Biochemist: Let's start with the surface. This antibody covers a mostly helical face of a DUF1273 domain-containing protein from Eubacteriales, along with the loops beside it. Numbering runs sequentially along each chain.
Target sequence: MNQYACAITGHRPTRFCFGYNEEDPLCQKLKECLLEQFRILHDEKFVRTFFVGGALGVDMWAGEQLLTLRAQTGYEDIKIIVVVPFIGYDSKWPDQSKHRLKKLIQNANDSIVISHSADVSSYKKKELLYGRSCRVHHRCV
Starting antibody, heavy and light variable domains: VH: EVQLVQSGGDLVQPGGSLRLSCAVSGFTVSDYWMTWVRQAPGRGLEWVSLIRFSGRTDYADSVKGRFTISRDNSKNTLYLQMNSLRVEDTAVYYCARVDYLGASGLVMTYWGQGTLVTVSS VL: DIQMTQSPSALSASVGDRVTITCQASQDIKIFLNWYQQKPGKAPKLLIYDADTLQTGVPSRFSGGGSGTDFTFTISSLQPEDIATYYCHQSVRLPLTFGQGTKVELK

A model of the two together, with the target as the first chain:
């Protein structure tokens, strides 16, 4: 069976009108939109592997929504790969944010460091089905 | 400040009907998933129903076909219409806002004060 | 349906004691386990989500842990205001389900 992959990238919280306030209804709707887009990619486009960045903002929210979706009946075949730019990427983050990234990585299928792997670039080029379908920040702006 | 203020609790006979209200302030009722949770006297919490952003609804099996969750955006109010009430529906009913938090999804972040519904002959 | 089983159903402890409550899910719920506090006559209040993440404004004496089917909730040093019933809650699948509750009382 052919399986496709999708890479998710997006804005940091400061690019949104709500900033770091995740209780804001626009952030809540963005998280719902990410979840729905991932369900569509899984059900209609046969995507099973999702690459997400480790940055705060869309990357983190996407990773967390993928954890939620993978826990649902019929979505257990989702693979989540966290792509981190370099070792120590979060070294200057607040402790709570470091814990959040650690938890995402621990519950993902794998993590990779971009500075050490040309494979990530190759995956992005070959496996991205919908470049614009994952650009949820346009809907907020 | 987020507030959920409940009303509409009463004593009713079995087979009767009652509508509970949950007036919200500090947010718009249609911007979040909203839910009803009940607690029978001396018992634990039981999820009853939810309504999503889209208006799609879900119900616990024990209340399907008898209860209807709804909202009125012009009044910023969540409702639970309860029909064909039974003695086992006796409980304190809570409304709550549901947020996406971390990976957990459907987490009840703000709760109303509760209202008592007593179903007794 | 996913059944949530808490233990103990009740406990008595002194101010300053470490209190531990356990919660077991009938199916693997990964980290989708939350904890609520309900004081007498009040609505529940969210304390912990994603098994171990404190909700904003919750004192650091509260903590959670576990994954899969076995979870713990701990109060590191019990305070008088912590007298309440504590509920675990799974948020992974409908119907949303709660543990039966653990009533915490002062000795």
């Amino acid at each position: 069976m052919n399986q496709y992959a999708c890479a998710i990238t997006g804005h940091r919280p400061t690019r949104f009108c709500f900033g770091y306030n995740e209780e804001d209804p626009l952030c809540q709707k963005l998280k719902e939109c990410l979840l729905e887009q991932f369900r569509i990619l899984h059900d209609e486009k046969f995507v099973r592997t999702f690459f997400v960045g480790g940055a705060l903002g869309v990357d983190m929210w996407a990773g967390e929504q993928l954890l939620t979706l993978r826990a649902q009946t019929g979505y257990e075949d989702i693979k989540i790969i966290v792509v981190v730019p370099f070792i120590g990427y979060d070294s200057k983050w607040p402790d709570q944010s470091k814990h959040r990234l650690k938890k995402l990585i621990q519950n993902a299928n794998d993590s990779i460091v971009i500075s050490h792997s040309a494979d990530v670039s190759s995956y992005k080029k070959k496996e991205l089905l919908y470049g614009r379908s994952c650009r949820v920040h346009h809907r907020c702006v | 400040e987020v507030q959920l203020v409940q009303s509409g609790g009463d004593l009713v006979q079995p087979g009767g009907s009652l509508r509970l209200s949950c007036a919200v302030s500090g947010f718009t009722v249609s911007d979040y998933w909203m839910t009803w949770v009940r607690q029978a006297p001396g018992r634990g919490l039981e999820w009853v129903s939810l309504i999503r952003f889209s208006g799609r609804t879900d119900y616990a099996d024990s209340v399907k076909g008898r209860f209807t969750i709804s909202r009125d955006n012009s009044k910023n109010t969540l409702y639970l219409q309860m029909n064909s009430l039974r003695v086992e529906d006796t409980a304190v009913y809570y409304c709550a806002r549901v947020d996406y938090l971390g990976a957990s999804g459907l987490v009840m972040t703000y709760w109303g004060q509760g209202t008592l519904v007593t179903v007794s002959s | 349906d996913i059944q949530m089983t808490q233990s103990p159903s009740a406990l008595s402890a002194s101010v300053g004691d470490r209190v531990t409550i356990t919660c077991q899910a009938s199916q693997d719920i990964k980290i989708f386990l939350n904890w609520y506090q309900q004081k007498p006559g009040k609505a529940p209040k969210l304390l912990i989500y994603d098994a171990d993440t404190l909700q904003t404004g919750v004192p650091s004496r509260f903590s959670g842990g576990g994954s899969g089917t076995d979870f713990t909730f701990t109060i590191s040093s019990l305070q008088p205001e912590d007298i309440a019933t504590y509920y675990c809650h799974q948020s992974v699948r409908l119907p949303l389900t709660f543990g039966q509750g653990t009533k915490v009382e002062l000795k």
Which parts of the antibody touch what?

Structural biologist: The heavy chain covers one end. D31, Y32 and W33 in CDR-H1 and F53 in CDR-H2 meet the target's P25, Q28, K29 and E32. CDR-H3 runs from the target's E23 across to L67 and T68. The light chain takes the other end: F32 packs on the target's L67, T68 and A71, D52 and T53 reach H99 and K103, and V92 and R93 sit by A71 and Q72. Every structure and every binding outcome we discuss is computed by a structure prediction model; no assay has measured any of it.

Biochemist: Begin in CDR-H3 with a double replacement, heavy D99I plus Y100F. D99 lies against the target's E23 and Q28, and Y100 reaches K31, E32, L35 and Q65. Which way does binding go?

Structural biologist: Binding is predicted to improve, so this mutant becomes the baseline. D99 holds a negative charge near the target's E23, while I99 packs on E23 and Q28 without that repulsion, which plausibly helps. F100 loses the hydrogen bond to E32 but keeps its backbone bonds to Q28 and K31. The two changes come together, so neither earns sole credit.

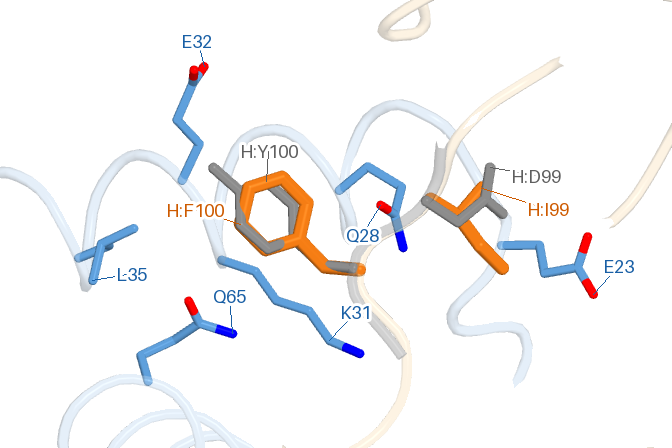
Heavy Y100F and D99I, with old side chains gray, new ones orange, and the target's E23, Q28, K31, E32, L35 and Q65 blue. These views use one predicted model apiece and draw its polar contacts as dashes; some don't hold up in repeat predictions, and the text doesn't count them.

Biochemist: Now heavy Y32E in CDR-H1, with G102L in CDR-H3. Gain, loss or wash?

Structural biologist: Loss, and a large one by prediction; the baseline stands. Y32 packs its ring on the target's P25 and Q28 and hydrogen-bonds to the backbone of E23, whereas G102 only grazes E64 and Q65. The mutant's pose is too uncertain to read new contacts from. A negative charge close to the target's E23 is a likely problem, but G102L could share the blame.

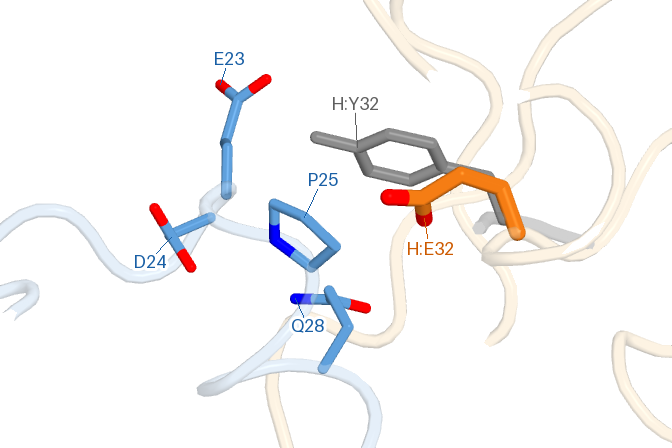
Heavy Y32E, laid onto the earlier design's pose, near the target's E23, D24, P25 and Q28.

Biochemist: Take Y32 alone, then, as heavy Y32F. How does that alter recognition of the target?

Structural biologist: Recognition is predicted to stay about the same, and the baseline is kept. F32 gives up the hydrogen bond to the backbone of the target's E23 but still packs on P25 and Q28. The inference is that the ring matters more here than the hydroxyl.

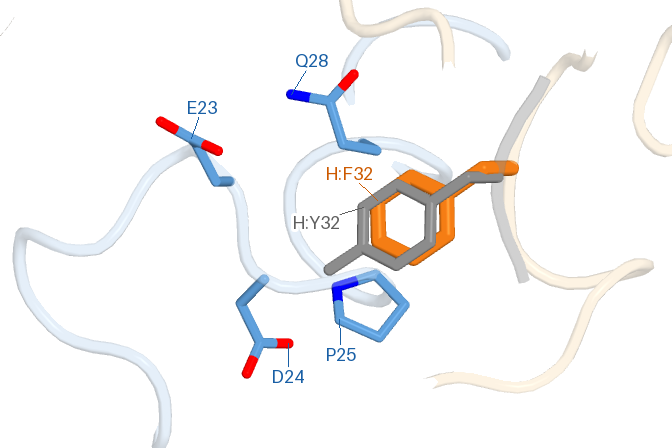
Heavy Y32F beside the target's E23, D24, P25 and Q28.

Biochemist: Next door in CDR-H1, heavy W33 packs on the target's E32 and hydrogen-bonds to it. Would W33Y make the binder better or worse?

Structural biologist: Better, according to the model, and Y33 joins the baseline. Yet Y33 makes the same two kinds of contact with E32, so the contacts don't explain the gain. Perhaps the smaller aromatic ring is simply easier to accommodate, but that is a guess.

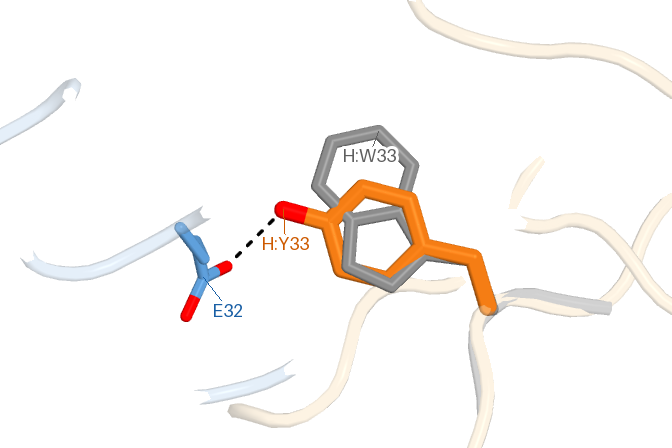
Heavy W33Y beside the target's E32.

Biochemist: Consider a pair across the two chains: heavy A103I in CDR-H3 and light V92S in CDR-L3. A103 packs on the target's E64 and L67, and V92 on A71. Does the mutant strengthen or weaken the association?

Structural biologist: It is predicted to do neither, so the baseline stays. The larger I103 adds packing on the target's K103 and keeps its backbone bond to T68. The small, polar S92 loses both the packing on A71 and the backbone bond to Q72. Those effects may offset each other, though the pair can't show it.

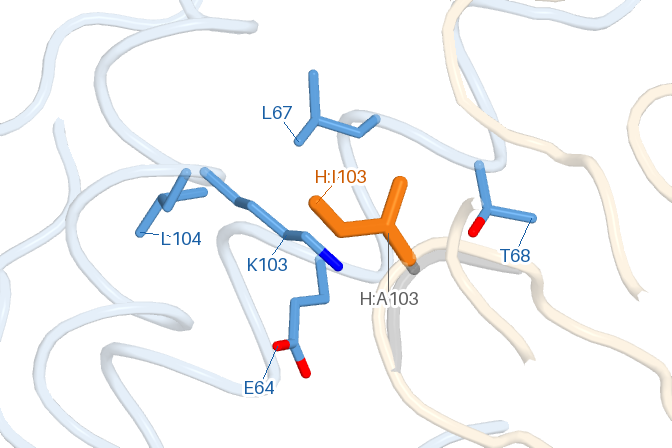
Heavy A103I beside the target's E64, L67, T68, K103 and L104.

Biochemist: What's the expected outcome of heavy G102R with T109Q? Both sit in CDR-H3 and barely reach the target, G102 near E64 and Q65, T109 near E23.

Structural biologist: Probably unchanged binding, with the baseline retained. R102 packs on the target's E64, but it also sits near R100, another positive charge. Q109 gains a hydrogen bond to E23, while heavy I99 loses its packing there. Mixed changes like these fit a flat result.

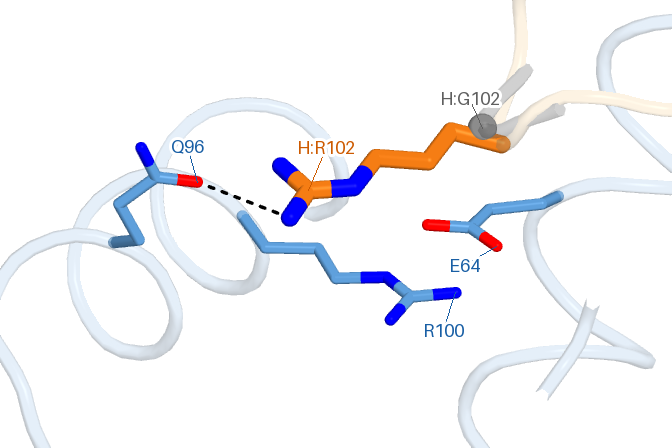
Heavy G102R beside the target's E64, Q96 and R100.

Biochemist: Here's one away from the contact surface: light I29V in CDR-L1. Any direction to the change?

Structural biologist: No directional change is predicted, and the baseline carries on. Neither I29 nor V29 has a steady target contact, and the replacement merely trims one hydrophobic side chain to a slightly smaller one.

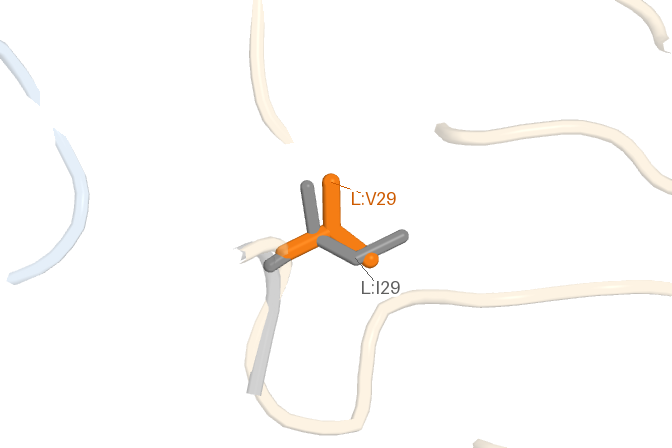
Light I29V, with no target residue close enough to be drawn.

Biochemist: Return to heavy Y32, now as Y32D on its own. Gain, loss or wash?

Structural biologist: Loss, by prediction, so the mutant is dropped. D32 no longer packs on the target's P25 or bonds to the backbone of E23. Heavy D31 does pick up packing on K29, but that doesn't compensate. A short acid can't replace the ring, and its charge again sits near the target's E23.

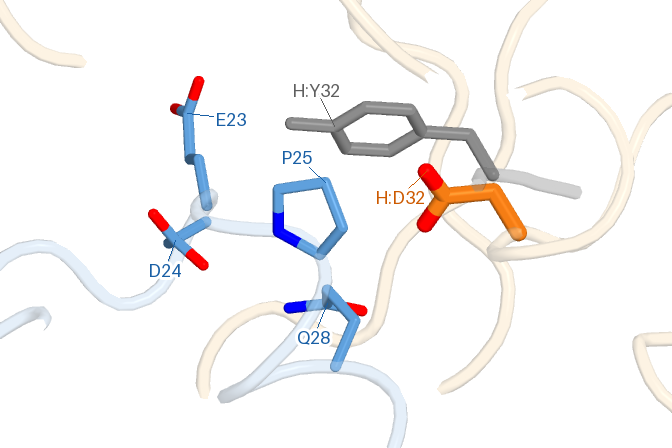
Heavy Y32D beside the target's E23, D24, P25 and Q28.

Biochemist: On the light chain, Y49F is in the framework near the target's Q96, and D50S is in CDR-L2 by K103. How does the pair affect recognition?

Structural biologist: Recognition is predicted to be unchanged, and the baseline remains. D50 bonds to the target's K103 through its backbone, and S50 keeps that bond, a likely reason the side chain can change. Y49 touches little to begin with. Heavy A103 does lose its contacts with L67 and T68, without a visible penalty.

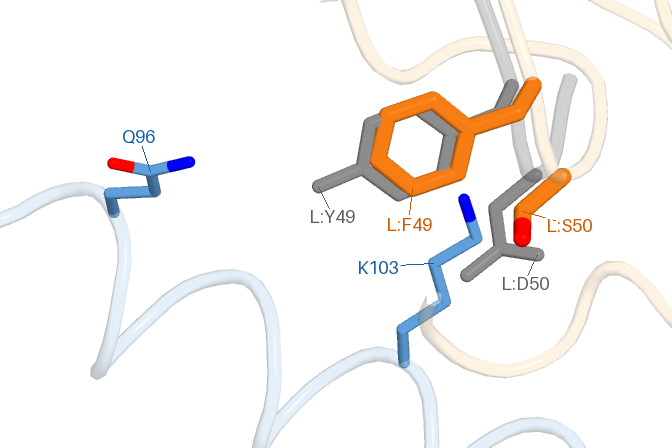
Light D50S and Y49F beside the target's Q96 and K103.

Biochemist: Back in CDR-H3, would heavy G102Y with Y110K be better or worse? Y110 now only skims the target's E23.

Structural biologist: Neither, as modelled; the baseline holds. Y102 packs on the target's R100, and light D50 gains a salt bridge with K103. Against that, heavy A103 loses its contacts with L67 and T68, and K110 makes no steady contact despite the acidic E23 nearby. Gains and losses may cancel.

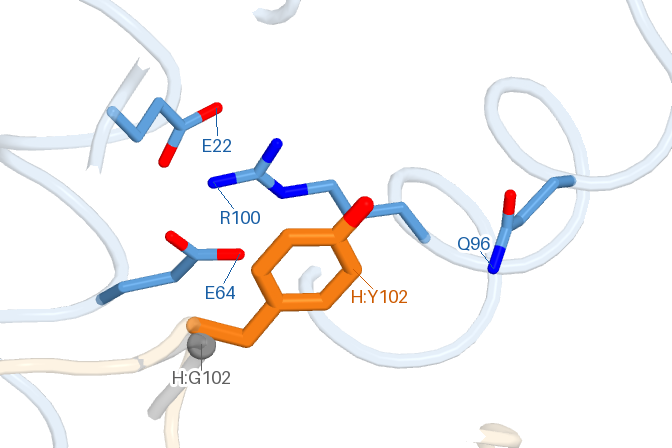
Heavy G102Y beside the target's E22, E64, Q96 and R100.

Biochemist: What about a positive charge at heavy 32? Does Y32K weaken or strengthen the association?

Structural biologist: It is predicted to weaken it greatly, and the baseline is unchanged. K32 still hydrogen-bonds to the backbone of the target's E23 and packs on Q28, but the packing on P25 is gone. The likely reason is the missing aromatic ring: phenylalanine keeps it and holds level, while lysine keeps the hydrogen bond and fails.

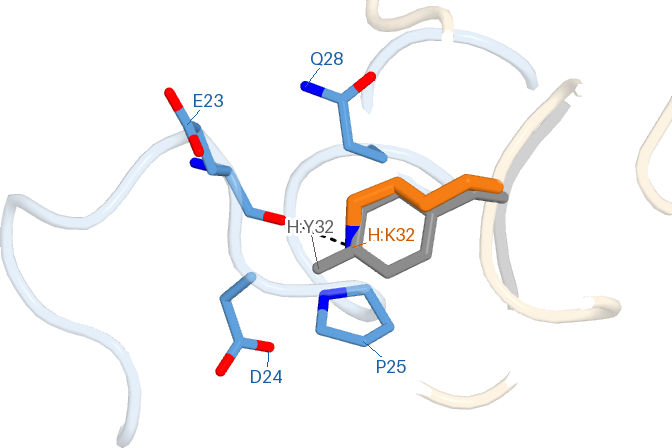
Heavy Y32K beside the target's E23, D24, P25 and Q28.

Biochemist: Combine heavy Y33F in CDR-H1 with light D50T in CDR-L2. What's the expected outcome?

Structural biologist: Probably unchanged binding, so neither replacement is carried forward. F33 loses the hydrogen bond to the target's E32 but still packs on it. T50 keeps the backbone bond to K103 and adds packing there. That packing might mask a small cost at position 33; the pair leaves this open.

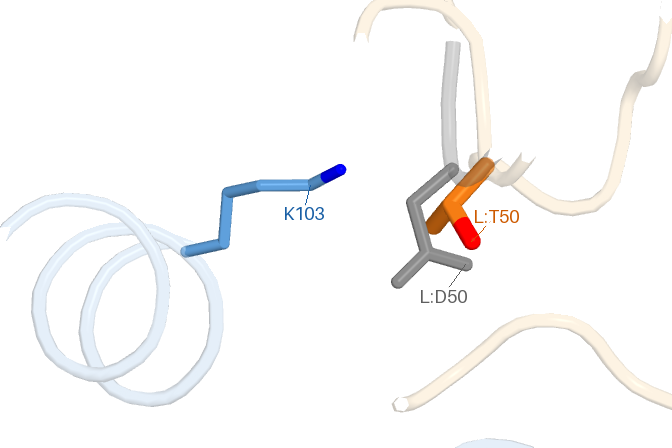
Light D50T beside the target's K103.

Biochemist: Then heavy D31E with I99L. D31 packs on the target's P25 and pairs its charge with K29, and I99 packs on E23 and Q28. Which direction?

Structural biologist: No directional change is predicted, and the baseline stays put. E31 keeps the packing on P25 but loses the salt bridge with K29. L99 covers the target's E23 and Q28 just as I99 does, as expected for two hydrophobic side chains of equal size.

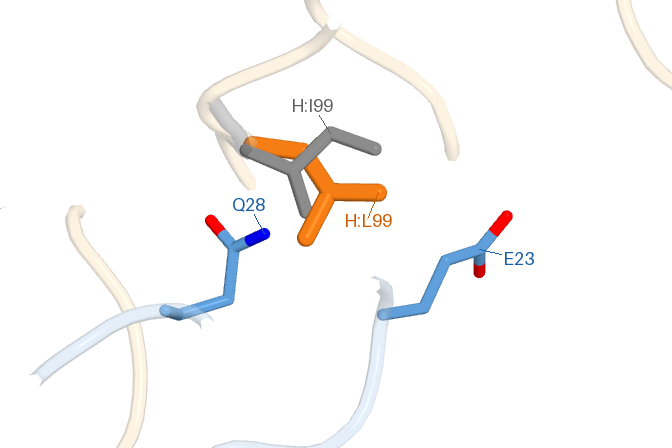
Heavy I99L beside the target's E23 and Q28.

Biochemist: Heavy F53 in CDR-H2 packs on the target's Q28, K29 and E32. Try F53W, together with light Y49F. Gain, loss or wash?

Structural biologist: Loss, in the model's view, and the baseline is kept. W53 still packs on K29 and E32 but gives up Q28. The bulkier ring may fit this spot less well. Light Y49F also appears in the level pair with D50S, which points suspicion toward F53W without proving it.

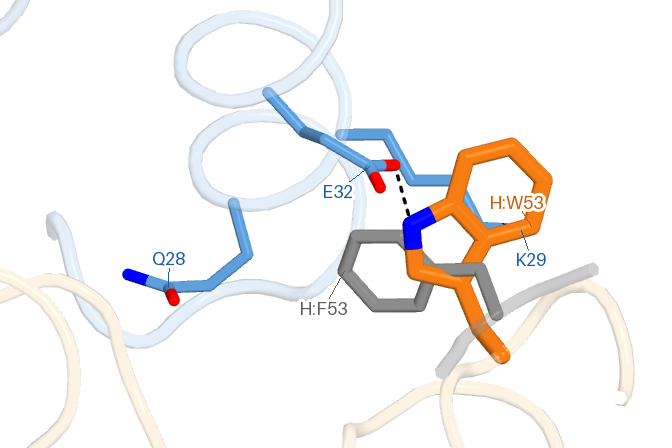
Heavy F53W beside the target's Q28, K29 and E32.

Biochemist: How do heavy F100I and G102D, both in CDR-H3, alter recognition?

Structural biologist: Recognition is predicted to be unchanged, and the baseline stands. I100 loses the packing on the target's Q28, K31 and E32 and keeps only the backbone bond to Q28. D102 forms a salt bridge with R100, though it also sits near the acidic E22 and E64. The new charge pair may offset the lost ring contacts.

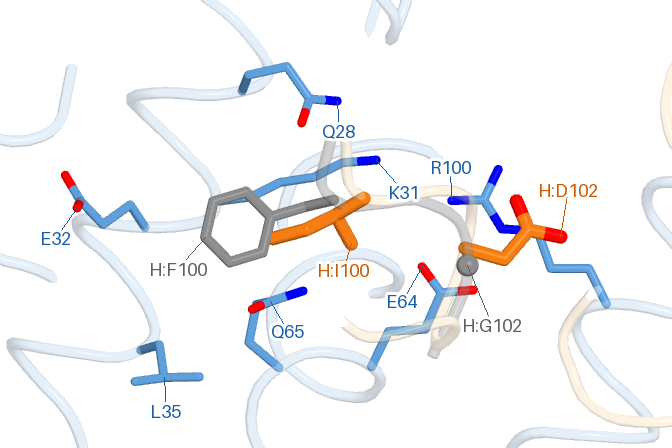
Heavy F100I and G102D beside the target's Q28, K31, E32, L35, E64, Q65 and R100.

Biochemist: Bring I99L back, this time with heavy G105N, where G105 just brushes the target's T68. Better or worse?

Structural biologist: Better, by prediction, and both replacements enter the baseline. L99 repeats the packing on the target's E23 and Q28, while N105 now packs on T68. Heavy L101 gains a backbone bond to Q65, and A103 shifts its packing from E64 and L67 to L35 and T68. The added contact from N105 is a plausible contributor, but no mutant tests it alone.

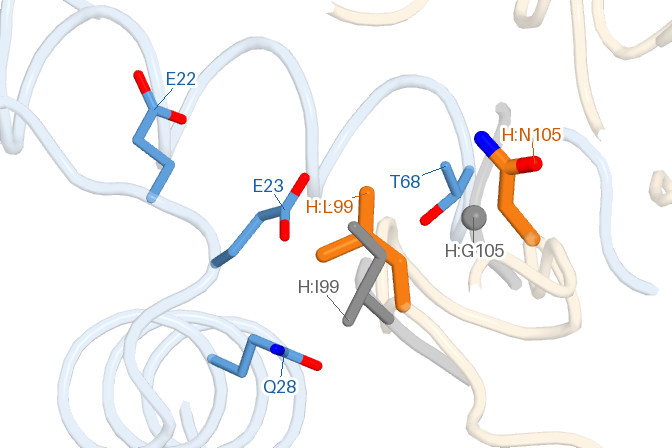
Heavy I99L and G105N beside the target's E22, E23, Q28 and T68.

Biochemist: On that baseline, take heavy Y33R with light V92N. Does the mutant weaken or strengthen the association?

Structural biologist: It is predicted to weaken it, so the baseline survives. R33 hardly touches the target's E32, losing both the packing and the hydrogen bond despite its opposite charge. N92 trades its backbone bond to Q72 for a side-chain bond to the backbone of T68. Losing the aromatic ring at 33 is a likely factor, but the two changes aren't separated.

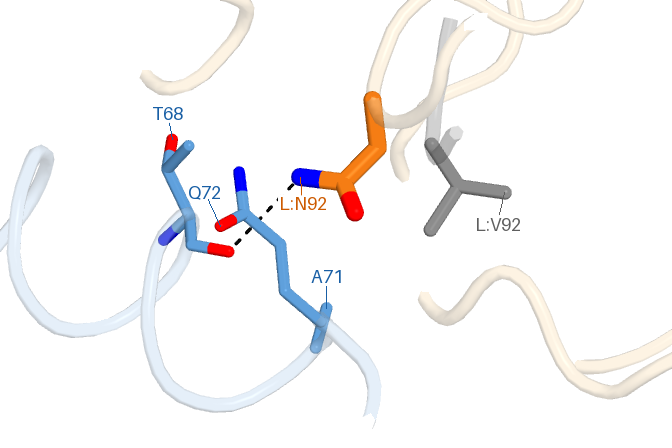
Light V92N beside the target's T68, A71 and Q72.

Biochemist: So where does the design end up?

Structural biologist: The best design carries heavy W33Y, D99L, Y100F and G105N, with the light chain as it started. It is predicted to bind far better than the starting antibody.
Final design, heavy and light variable domains: VH: EVQLVQSGGDLVQPGGSLRLSCAVSGFTVSDYYMTWVRQAPGRGLEWVSLIRFSGRTDYADSVKGRFTISRDNSKNTLYLQMNSLRVEDTAVYYCARVLFLGASNLVMTYWGQGTLVTVSS VL: DIQMTQSPSALSASVGDRVTITCQASQDIKIFLNWYQQKPGKAPKLLIYDADTLQTGVPSRFSGGGSGTDFTFTISSLQPEDIATYYCHQSVRLPLTFGQGTKVELK

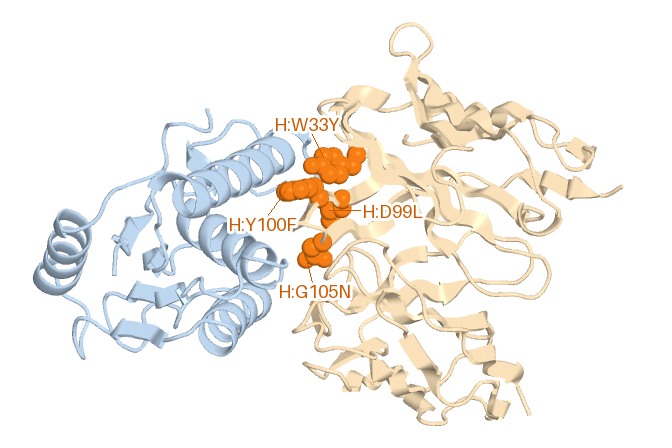
The whole final complex, target pale blue and binder pale orange, with side chains that differ from the start as orange spheres.

Biochemist: What does this target want from a binder?

Structural biologist: The predictions favor an uncharged aromatic at heavy 32, packed on the target's P25. Tyrosine and phenylalanine are level there, while aspartate and lysine each lose alone. Tyrosine is favored at heavy 33, against E32. Phenylalanine holds level and arginine loses, but both are seen only in pairs. At heavy 53, phenylalanine looks safer than tryptophan.

In CDR-H3, the predictions favor a hydrophobic side chain at 99, over the target's E23 and Q28, rather than an acid. Phenylalanine suits 100, though isoleucine holds level alongside G102D. Asparagine at 105 looks useful beside T68. Position 102 tolerates several side chains without a demonstrated gain.

On the light chain, position 50 seems flexible because its backbone makes the bond to the target's K103. F32 on L67, T68 and A71, D52 and T53 at H99 and K103, and R93 at the backbone of A71 all persist in the final model. They are sensible to keep, although no replacement tests them. Above all, avoid giving up the ring at heavy 32 for a charge.